# Substitutions at a nanobody interface with IraM

The target was the *Escherichia coli* anti-adapter protein IraM: MKWIVIDTIIQPSCGISFSAIWGNMKMIIWYQSTIFLPPGSIFTPVKSGIILKDKEYPITIYNIAPFNKDLWSLLKSSQGCPP

The starting binder was a 117-residue nanobody (VHH): QVQLQESGGGLVEAGGSLRLSCLGSGLTIGRYVMGWFRQAPGKEREFVASIGYTGGTTNYADSVKGRFTISRDNAKNTVYLQMSSLKPEDTAVYYCAGFTVDTDAVWGQGTQVTVSS

Predicted starting complex, target first:
Amino acid sequence: MKWIVIDTIIQPSCGISFSAIWGNMKMIIWYQSTIFLPPGSIFTPVKSGIILKDKEYPITIYNIAPFNKDLWSLLKSSQGCPP
Amino acid sequence: QVQLQESGGGLVEAGGSLRLSCLGSGLTIGRYVMGWFRQAPGKEREFVASIGYTGGTTNYADSVKGRFTISRDNAKNTVYLQMSSLKPEDTAVYYCAGFTVDTDAVWGQGTQVTVSS
Repeated sequence: MKWIVIDTIIQPSCGISFSAIWGNMKMIIWYQSTIFLPPGSIFTPVKSGIILKDKEYPITIYNIAPFNKDLWSLLKSSQGCPP
Repeated sequence: QVQLQESGGGLVEAGGSLRLSCLGSGLTIGRYVMGWFRQAPGKEREFVASIGYTGGTTNYADSVKGRFTISRDNAKNTVYLQMSSLKPEDTAVYYCAGFTVDTDAVWGQGTQVTVSS
């Protein structure tokens, strides 16, 4: 299943990125900031990371959860590392 | 009354070209990641192409790379899909969709593309 990136928040101080994505519903994915996923990007999650443009990128995916607008707003305004 | 309306579909011979348009009404498409999807009879809807808010990031399904081009004109509130070198396998209903963090996804009604051999 391919997921479309709607928006991405980068927290450089802790090396974590958060992306709002569309698959069959809207989700938030937390992952290691070793790669940038701009809005409009397409990727497939796999056990070891993601497949992007037919290449596998080994990154740590910390969490995947249903999209929550209050959480997303908090992440956008946050300057620290989320717990 | 938020709507996306596709147009430009039709019957075309293999090797031919078509340009699909997706016009937004009651929404500003410049605030959306836009995509084209298609569904052939008896198959699941599949991703065709996507474009970021300003048009800088585009992505395509492997089956259409090099033949299809997605673009947007935010001033005209319209997204396009230029289809070239069409194949019978491209026959499907094509849907435009818009995605944003602020709202649910918006889908058009679809436009039929039929490619004869």

Numbering runs sequentially along each chain and follows no antibody scheme. On IraM, the site included a hydrophobic strand surface (I4, I6, W22), the stretch from P38 to I42 with K53 and D54 nearby, and a patch around K26, F67 and W72. The nanobody's CDR2 met the P38–I42 stretch, CDR3 reached from the strands to W72, and framework residues F37 and F47 covered target I4.

Every structure here was generated by a model, and the effects on binding were predicted from those structures rather than measured.

## Step 1: V33I and T103S

Binder V33, in CDR1, rested against target I6 and P39, while T103, in CDR3, hydrogen-bonded through its backbone to target K26. V33I added a carbon and T103S removed one.

The pair badly underperformed the starting design in silico and was dropped. No reliable binding pose emerged. Isoleucine may have crowded a snug contact, but neither substitution was tested alone.

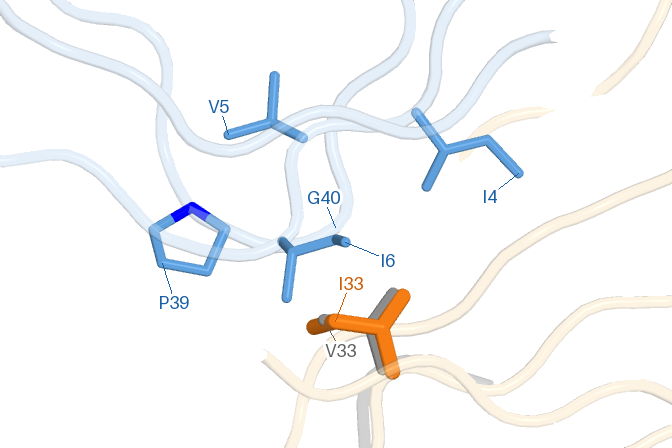
V33I beside target I6, P39 and G40, with the old side chain gray, the new one orange and target residues blue. Here and below, any dashes link polar atoms that lie close in one sampled model; the description keeps to bonds found in a majority of the models.

## Step 2: D102R and A105V

In CDR3, D102R reversed the charge of a residue that grazed target K26 and K69. A105V enlarged one lying against target W22.

By the model, this variant was far less likely to bind, so the start remained the running best. Its placement was uncertain. Extra bulk against the tryptophan and positive charge near the lysines were both possible causes.

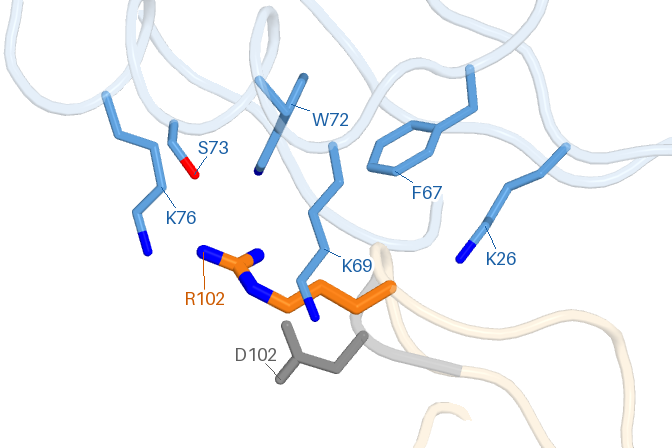
D102R, overlaid on the earlier pose, near target K26, K69 and K76.

## Step 3: Y53N and F99Y

Y53N shortened a CDR2 residue that touched target P39 and hydrogen-bonded to the backbone of target I6. F99Y put a hydroxyl on the CDR3 ring lying among target I4, I6 and W22.

The variant underperformed the start by a wide margin in silico, and neither substitution was kept. The model could not settle on a complex. Losing one ring's contact, or burying a hydroxyl on the other, could have been responsible.

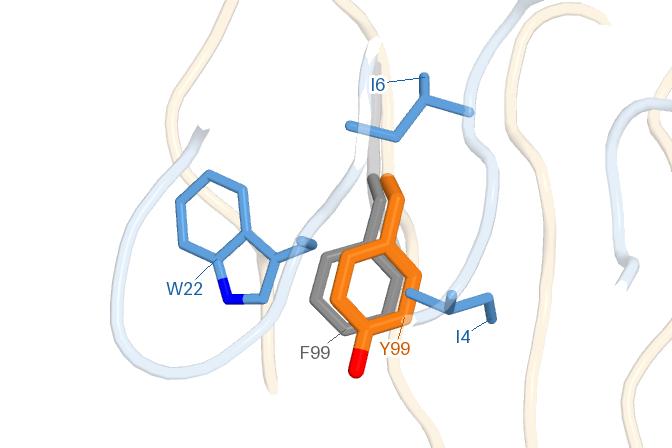
F99Y among target I4, I6 and W22.

## Step 4: V101W and D102V

Binder V101 nestled against target I6, F67 and W72, its backbone bonded to target K26. V101W placed a large indole there, and D102V removed the neighboring charge near target K26 and K69.

Binding became much less likely, by the model, and the start was retained. There was no dependable pose to inspect, though tryptophan plausibly exceeded the space that valine occupied.

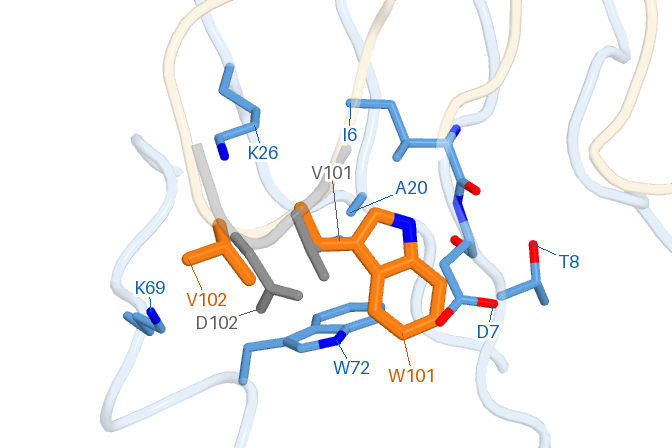
V101W and D102V, overlaid on the earlier pose, with target I6, K26 and W72.

## Step 5: Y53H and V101L

Y53H put a smaller, more polar ring where tyrosine had met target I6 and P39. V101L lengthened the side chain facing target I6, F67 and W72.

This pair underperformed the start in silico and was set aside. With the pose unresolved, contacts offered no explanation. One or both positions may have needed a particular shape as well as the right general chemistry.

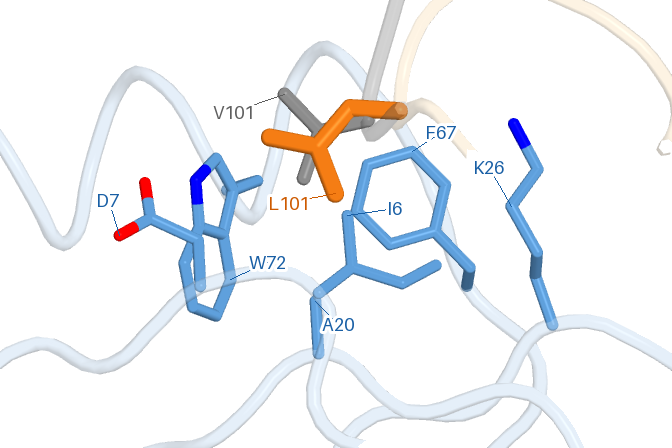
V101L near target I6, F67 and W72.

## Step 6: T100S and T103S

Binder T100 and T103 both hydrogen-bonded to target K26 through their backbones. T100S and T103S each removed a methyl group and kept a hydroxyl.

The variant outperformed the start in silico and became the running best, carrying both serines forward. Both bonds to target K26 persisted, so these contacts did not explain the gain. Unbranched side chains may have let CDR3 sit more comfortably around the lysine. Since T103S was tolerated here, V33I became the likelier culprit in step 1.

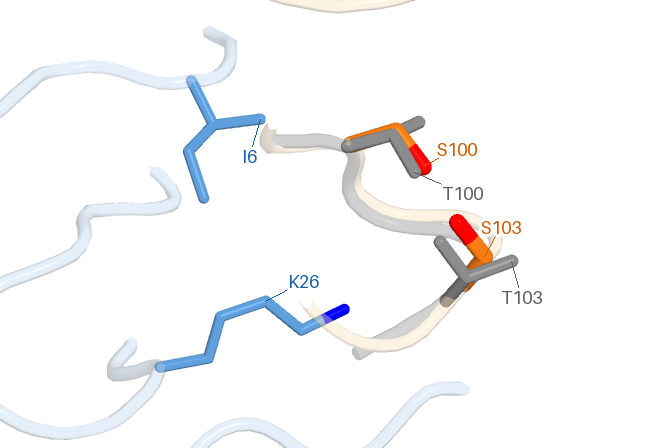
T100S and T103S with target I6 and K26.

## Step 7: T57V and S103G

In CDR2, T57V exchanged a hydroxyl for a methyl against target G40. In CDR3, S103G removed the side chain from a residue whose backbone bonded to target K26.

The model rated this far less likely to bind than the running best, and it was discarded. No convincing complex formed. Glycine may have loosened the loop, or binder position 57 may have needed its polar group.

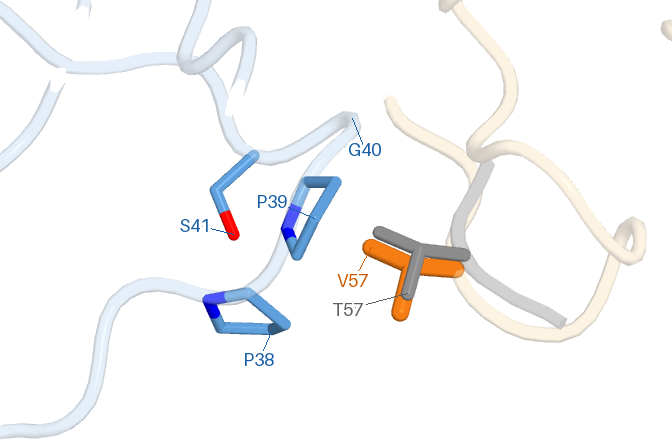
T57V beside target P38, P39, G40 and S41.

## Step 8: G52F and N59Y

Binder G52 only brushed target P39 and G40. Binder N59 lay against target S41 and I42 and hydrogen-bonded to target K53 and the G40 backbone. G52F and N59Y made both CDR2 positions aromatic.

In silico, the result underperformed severely, leaving the step 6 design in place. The model found no trustworthy pose. The rings probably obstructed CDR2's close approach, and tyrosine may not have reproduced asparagine's hydrogen bonds.

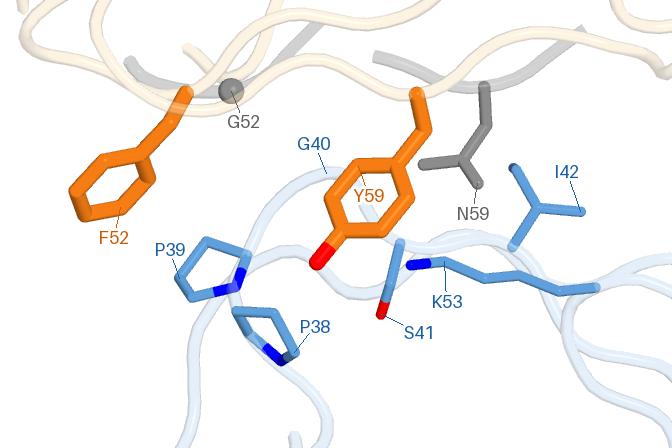
N59Y and G52F with target P39, G40, I42 and K53.

## Step 9: T58I and F99L

T58I made a CDR2 residue hydrophobic where its backbone bonded to target K53. F99L replaced the ring that, in the running best, contacted target I6 and W22.

The variant was less likely to bind, by the model, and was not kept. Binder L99 reached target I4, I6 and W22, and binder V101 gained contact with I6. However, binder I58 made no consistent contact, and binder N59 lost touch with target S41. Weaker CDR2 engagement may have outweighed the added packing, although leucine could also have filled the space less well.

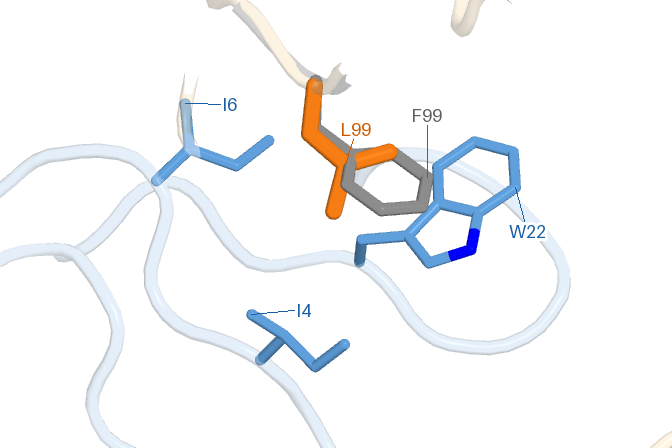
F99L with target I4, I6 and W22.

## Step 10: G52N and T57I

G52N added a polar side chain where the binder skimmed target P39 and G40. T57I made another contact with target G40 larger and more hydrophobic.

Together they greatly underperformed the running best in silico and were dropped. The binder could not be placed with confidence. As in step 8, added CDR2 bulk may have held the loop away from the target backbone.

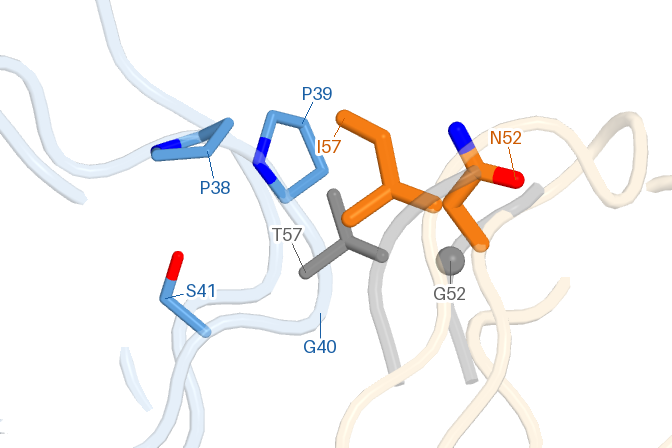
T57I and G52N along target P38 to S41.

## Step 11: S100D and V101A

Binder S100 and V101 both made backbone hydrogen bonds to target K26, and V101 also touched target F67 and W72. S100D introduced a negative charge, while V101A trimmed the hydrophobic side chain.

By the model, binding was far less likely, and the step 6 design stood. No clear pose remained. Alanine may have underfilled the aromatic patch, and a backbone bond to lysine did not mean that an aspartate side chain could reach it.

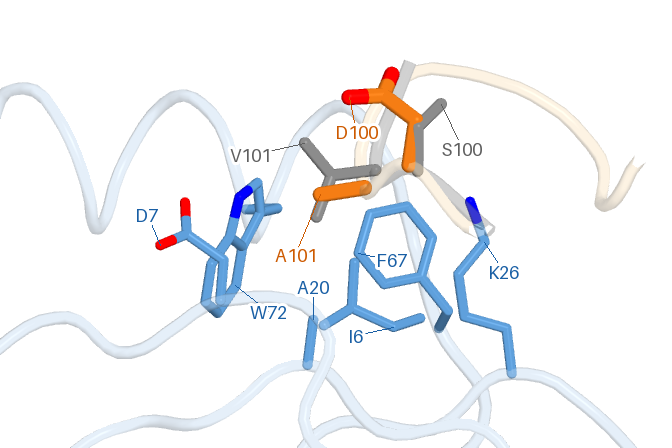
V101A and S100D near target K26, F67 and W72.

## Step 12: G52L and N59H

G52L added a branched side chain beside target P39 and G40. N59H put an imidazole in place of the amide that engaged target G40, S41, I42 and K53.

The variant underperformed heavily in silico and was rejected. Its docking was uncertain, but this was another poor result with a side chain at binder position 52, suggesting little room there. Histidine could also have disturbed the hydrogen bonds.

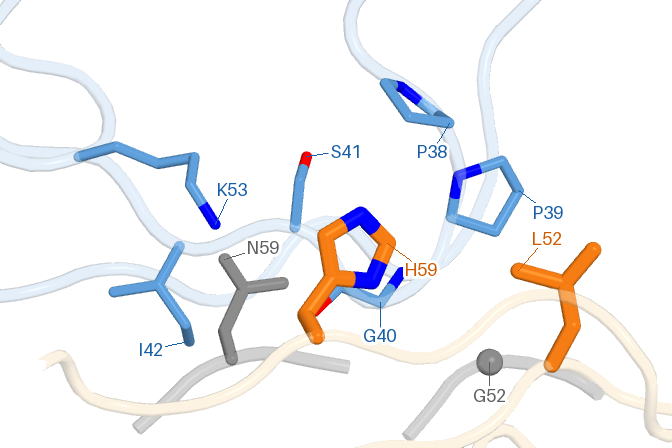
N59H and G52L with target P39, G40, S41 and K53.

## Step 13: N59D and D102R

N59D put a similarly sized acid where asparagine had hydrogen-bonded to target K53 and the G40 backbone. D102R reversed the charge at the fringe of target K26 and K69.

This design was more likely to bind, by the model, and both substitutions entered the running best. Binder D59 formed a salt bridge with target K53, kept the S41 and I42 contacts, and bonded to the backbone of I42 in place of G40. Binder T57 gained contacts with target P38 and S41, while R102 only grazed target K69.

The new charge pair was a plausible source of the gain, though it was not isolated. Tolerance of R102 also shifted suspicion for step 2 toward A105V.

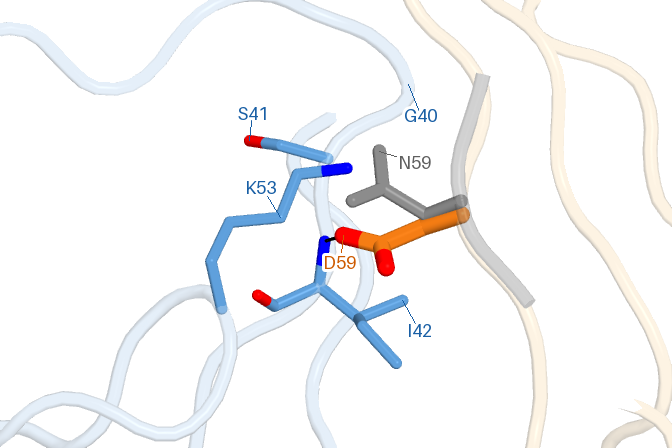
N59D with target G40, S41, I42 and K53.

## Step 14: S50T and G52N

S50T added a methyl to the CDR2 serine that hydrogen-bonded to the backbone of target G40. G52N added an amide beside target P39 and G40.

The pair sharply underperformed the step 13 design in silico and was not carried forward. Binder T50 kept the bond and gained contacts with target I4 and I42, while N52 made only glancing contact. Meanwhile, binder F47 lost target I4, and binder T57 lost target P38 and G40. The added bulk seemed to displace existing packing.

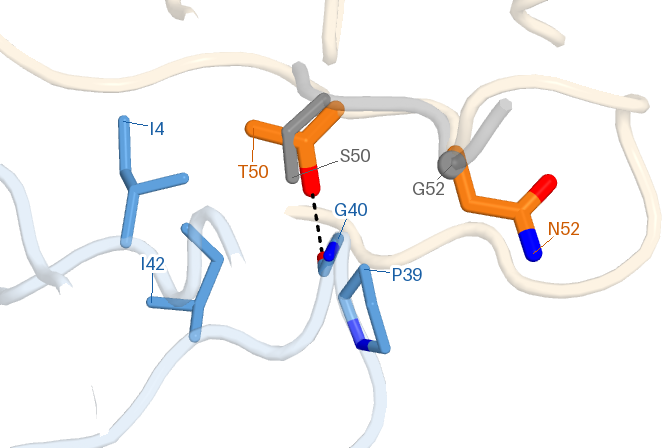
S50T and G52N near target I4, P39, G40 and I42.

## Step 15: D59I and S100K

D59I removed the carboxylate that paired with target K53 and bonded to the I42 backbone. S100K added a positive charge where the binder's backbone met target K26.

The model made this variant much less likely to bind, so the running best was unchanged. Without a reliable pose, the likely explanations were lost polar bonds in CDR2, repulsion between the lysines, or both.

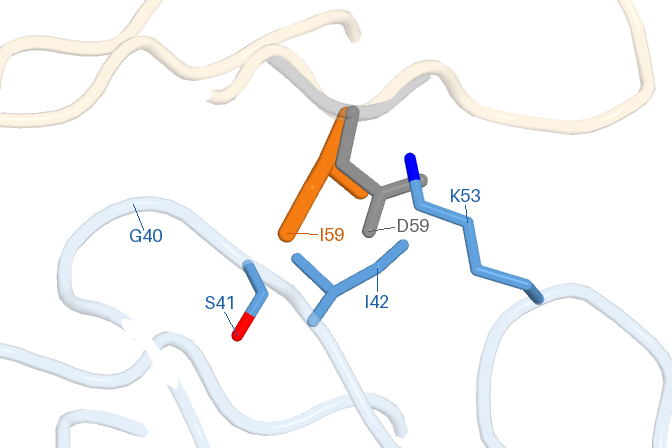
D59I, overlaid on the earlier pose, with target S41, I42 and K53.

## Step 16: G52Q and S103I

G52Q placed a long polar side chain at the light contact with target P39 and G40. S103I put a bulky hydrophobe on a residue whose backbone bonded to target K26.

In silico, the variant underperformed by a large margin and was abandoned. No well-defined complex emerged. Crowding at either position would fit the earlier results, including those with threonine and serine at binder position 103.

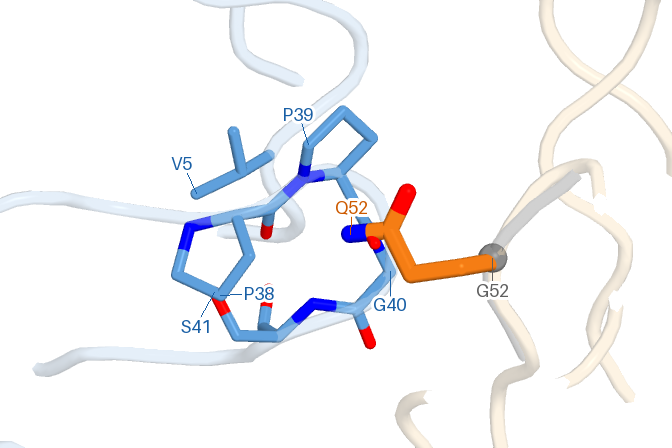
G52Q, overlaid on the earlier pose, near target V5, P39 and G40.

## Step 17: I51V and G56R

I51V shortened a CDR2 residue that scarcely reached target G40. G56R added a charged side chain at a position with no consistent target contact.

The combination outperformed the step 13 design in silico and became the running best. Binder V51 still only brushed target G40, R56 found no steady partner, and D59 lost its salt bridge to target K53. The contacts did not explain the improvement, though a change in loop shape was possible.

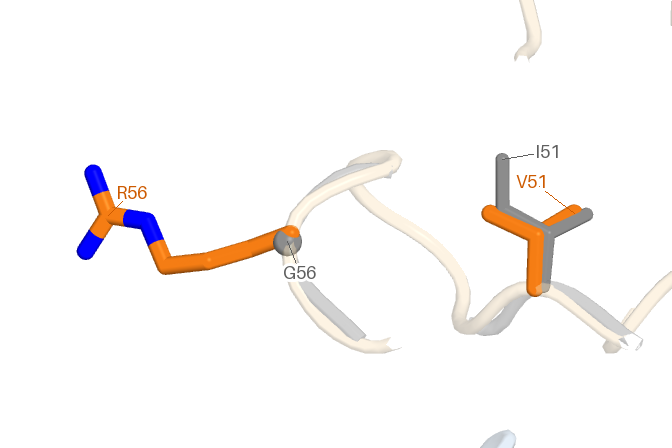
I51V and G56R, with no target residue close enough to be drawn.

## Step 18: Y53H and F99W

Y53H replaced the tyrosine that touched target P39 and bonded to the I6 backbone. F99W enlarged the ring against target I4, I6 and W22.

The variant was far less likely to bind, by the model, and neither substitution was kept. Binder H53 still touched target P39 but lost the hydrogen bond. W99 retained phenylalanine's partners, while binder F47 lost target I4. Histidine was probably too short to make the bond, and the indole may have disturbed neighboring packing.

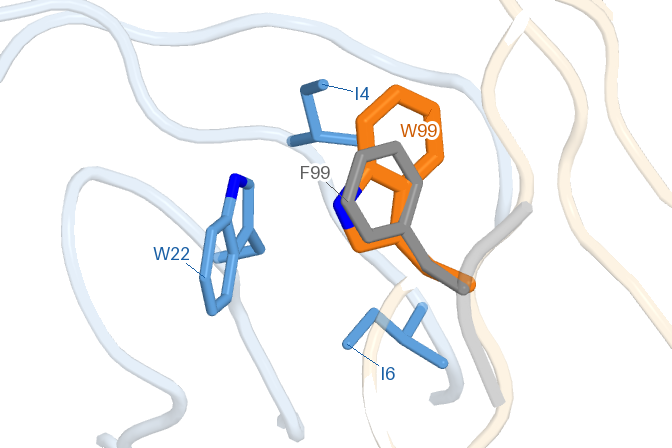
F99W among target I4, I6 and W22.

## The final design

The best design overall came from step 17: QVQLQESGGGLVEAGGSLRLSCLGSGLTIGRYVMGWFRQAPGKEREFVASVGYTGRTTDYADSVKGRFTISRDNAKNTVYLQMSSLKPEDTAVYYCAGFSVRSDAVWGQGTQVTVSS

It carried I51V, G56R, N59D, T100S, D102R and T103S, and far outperformed the start in silico. Its interface was confidently predicted, although binder D62 sat near the like charge of target D54, as did binder R102 near target K76.

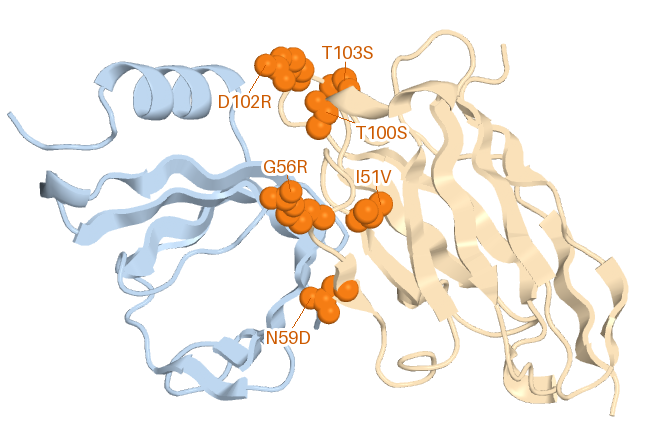
The final complex, with the target pale blue, the binder pale orange and side chains that differ from the start as orange spheres.

## What IraM wanted from a binder

The predictions favored close-fitting hydrophobic cover for target I4, I6 and W22, supplied by binder V33, F37, F47, F99 and W107. They also favored valine at binder position 101 against target F67 and W72, and tyrosine at 53 to reach the target I6 backbone. Variants that resized positions 33, 53, 99 or 101 all fared worse.

Along target P39 to I42, the preferred binder residues were small or polar: S50, G52, T57 and D59. The aspartate suited the surroundings of target K53, though its salt bridge was absent from the best design. Binder K65 paired with target D54, and serines at binder positions 100 and 103 held target K26 through their backbones.

The predictions argued against any side chain at binder position 52, hydrophobic replacements at 57, bulky residues at 59 and charge at 100. Because substitutions always came in pairs, these preferences remained inferences about the individual positions.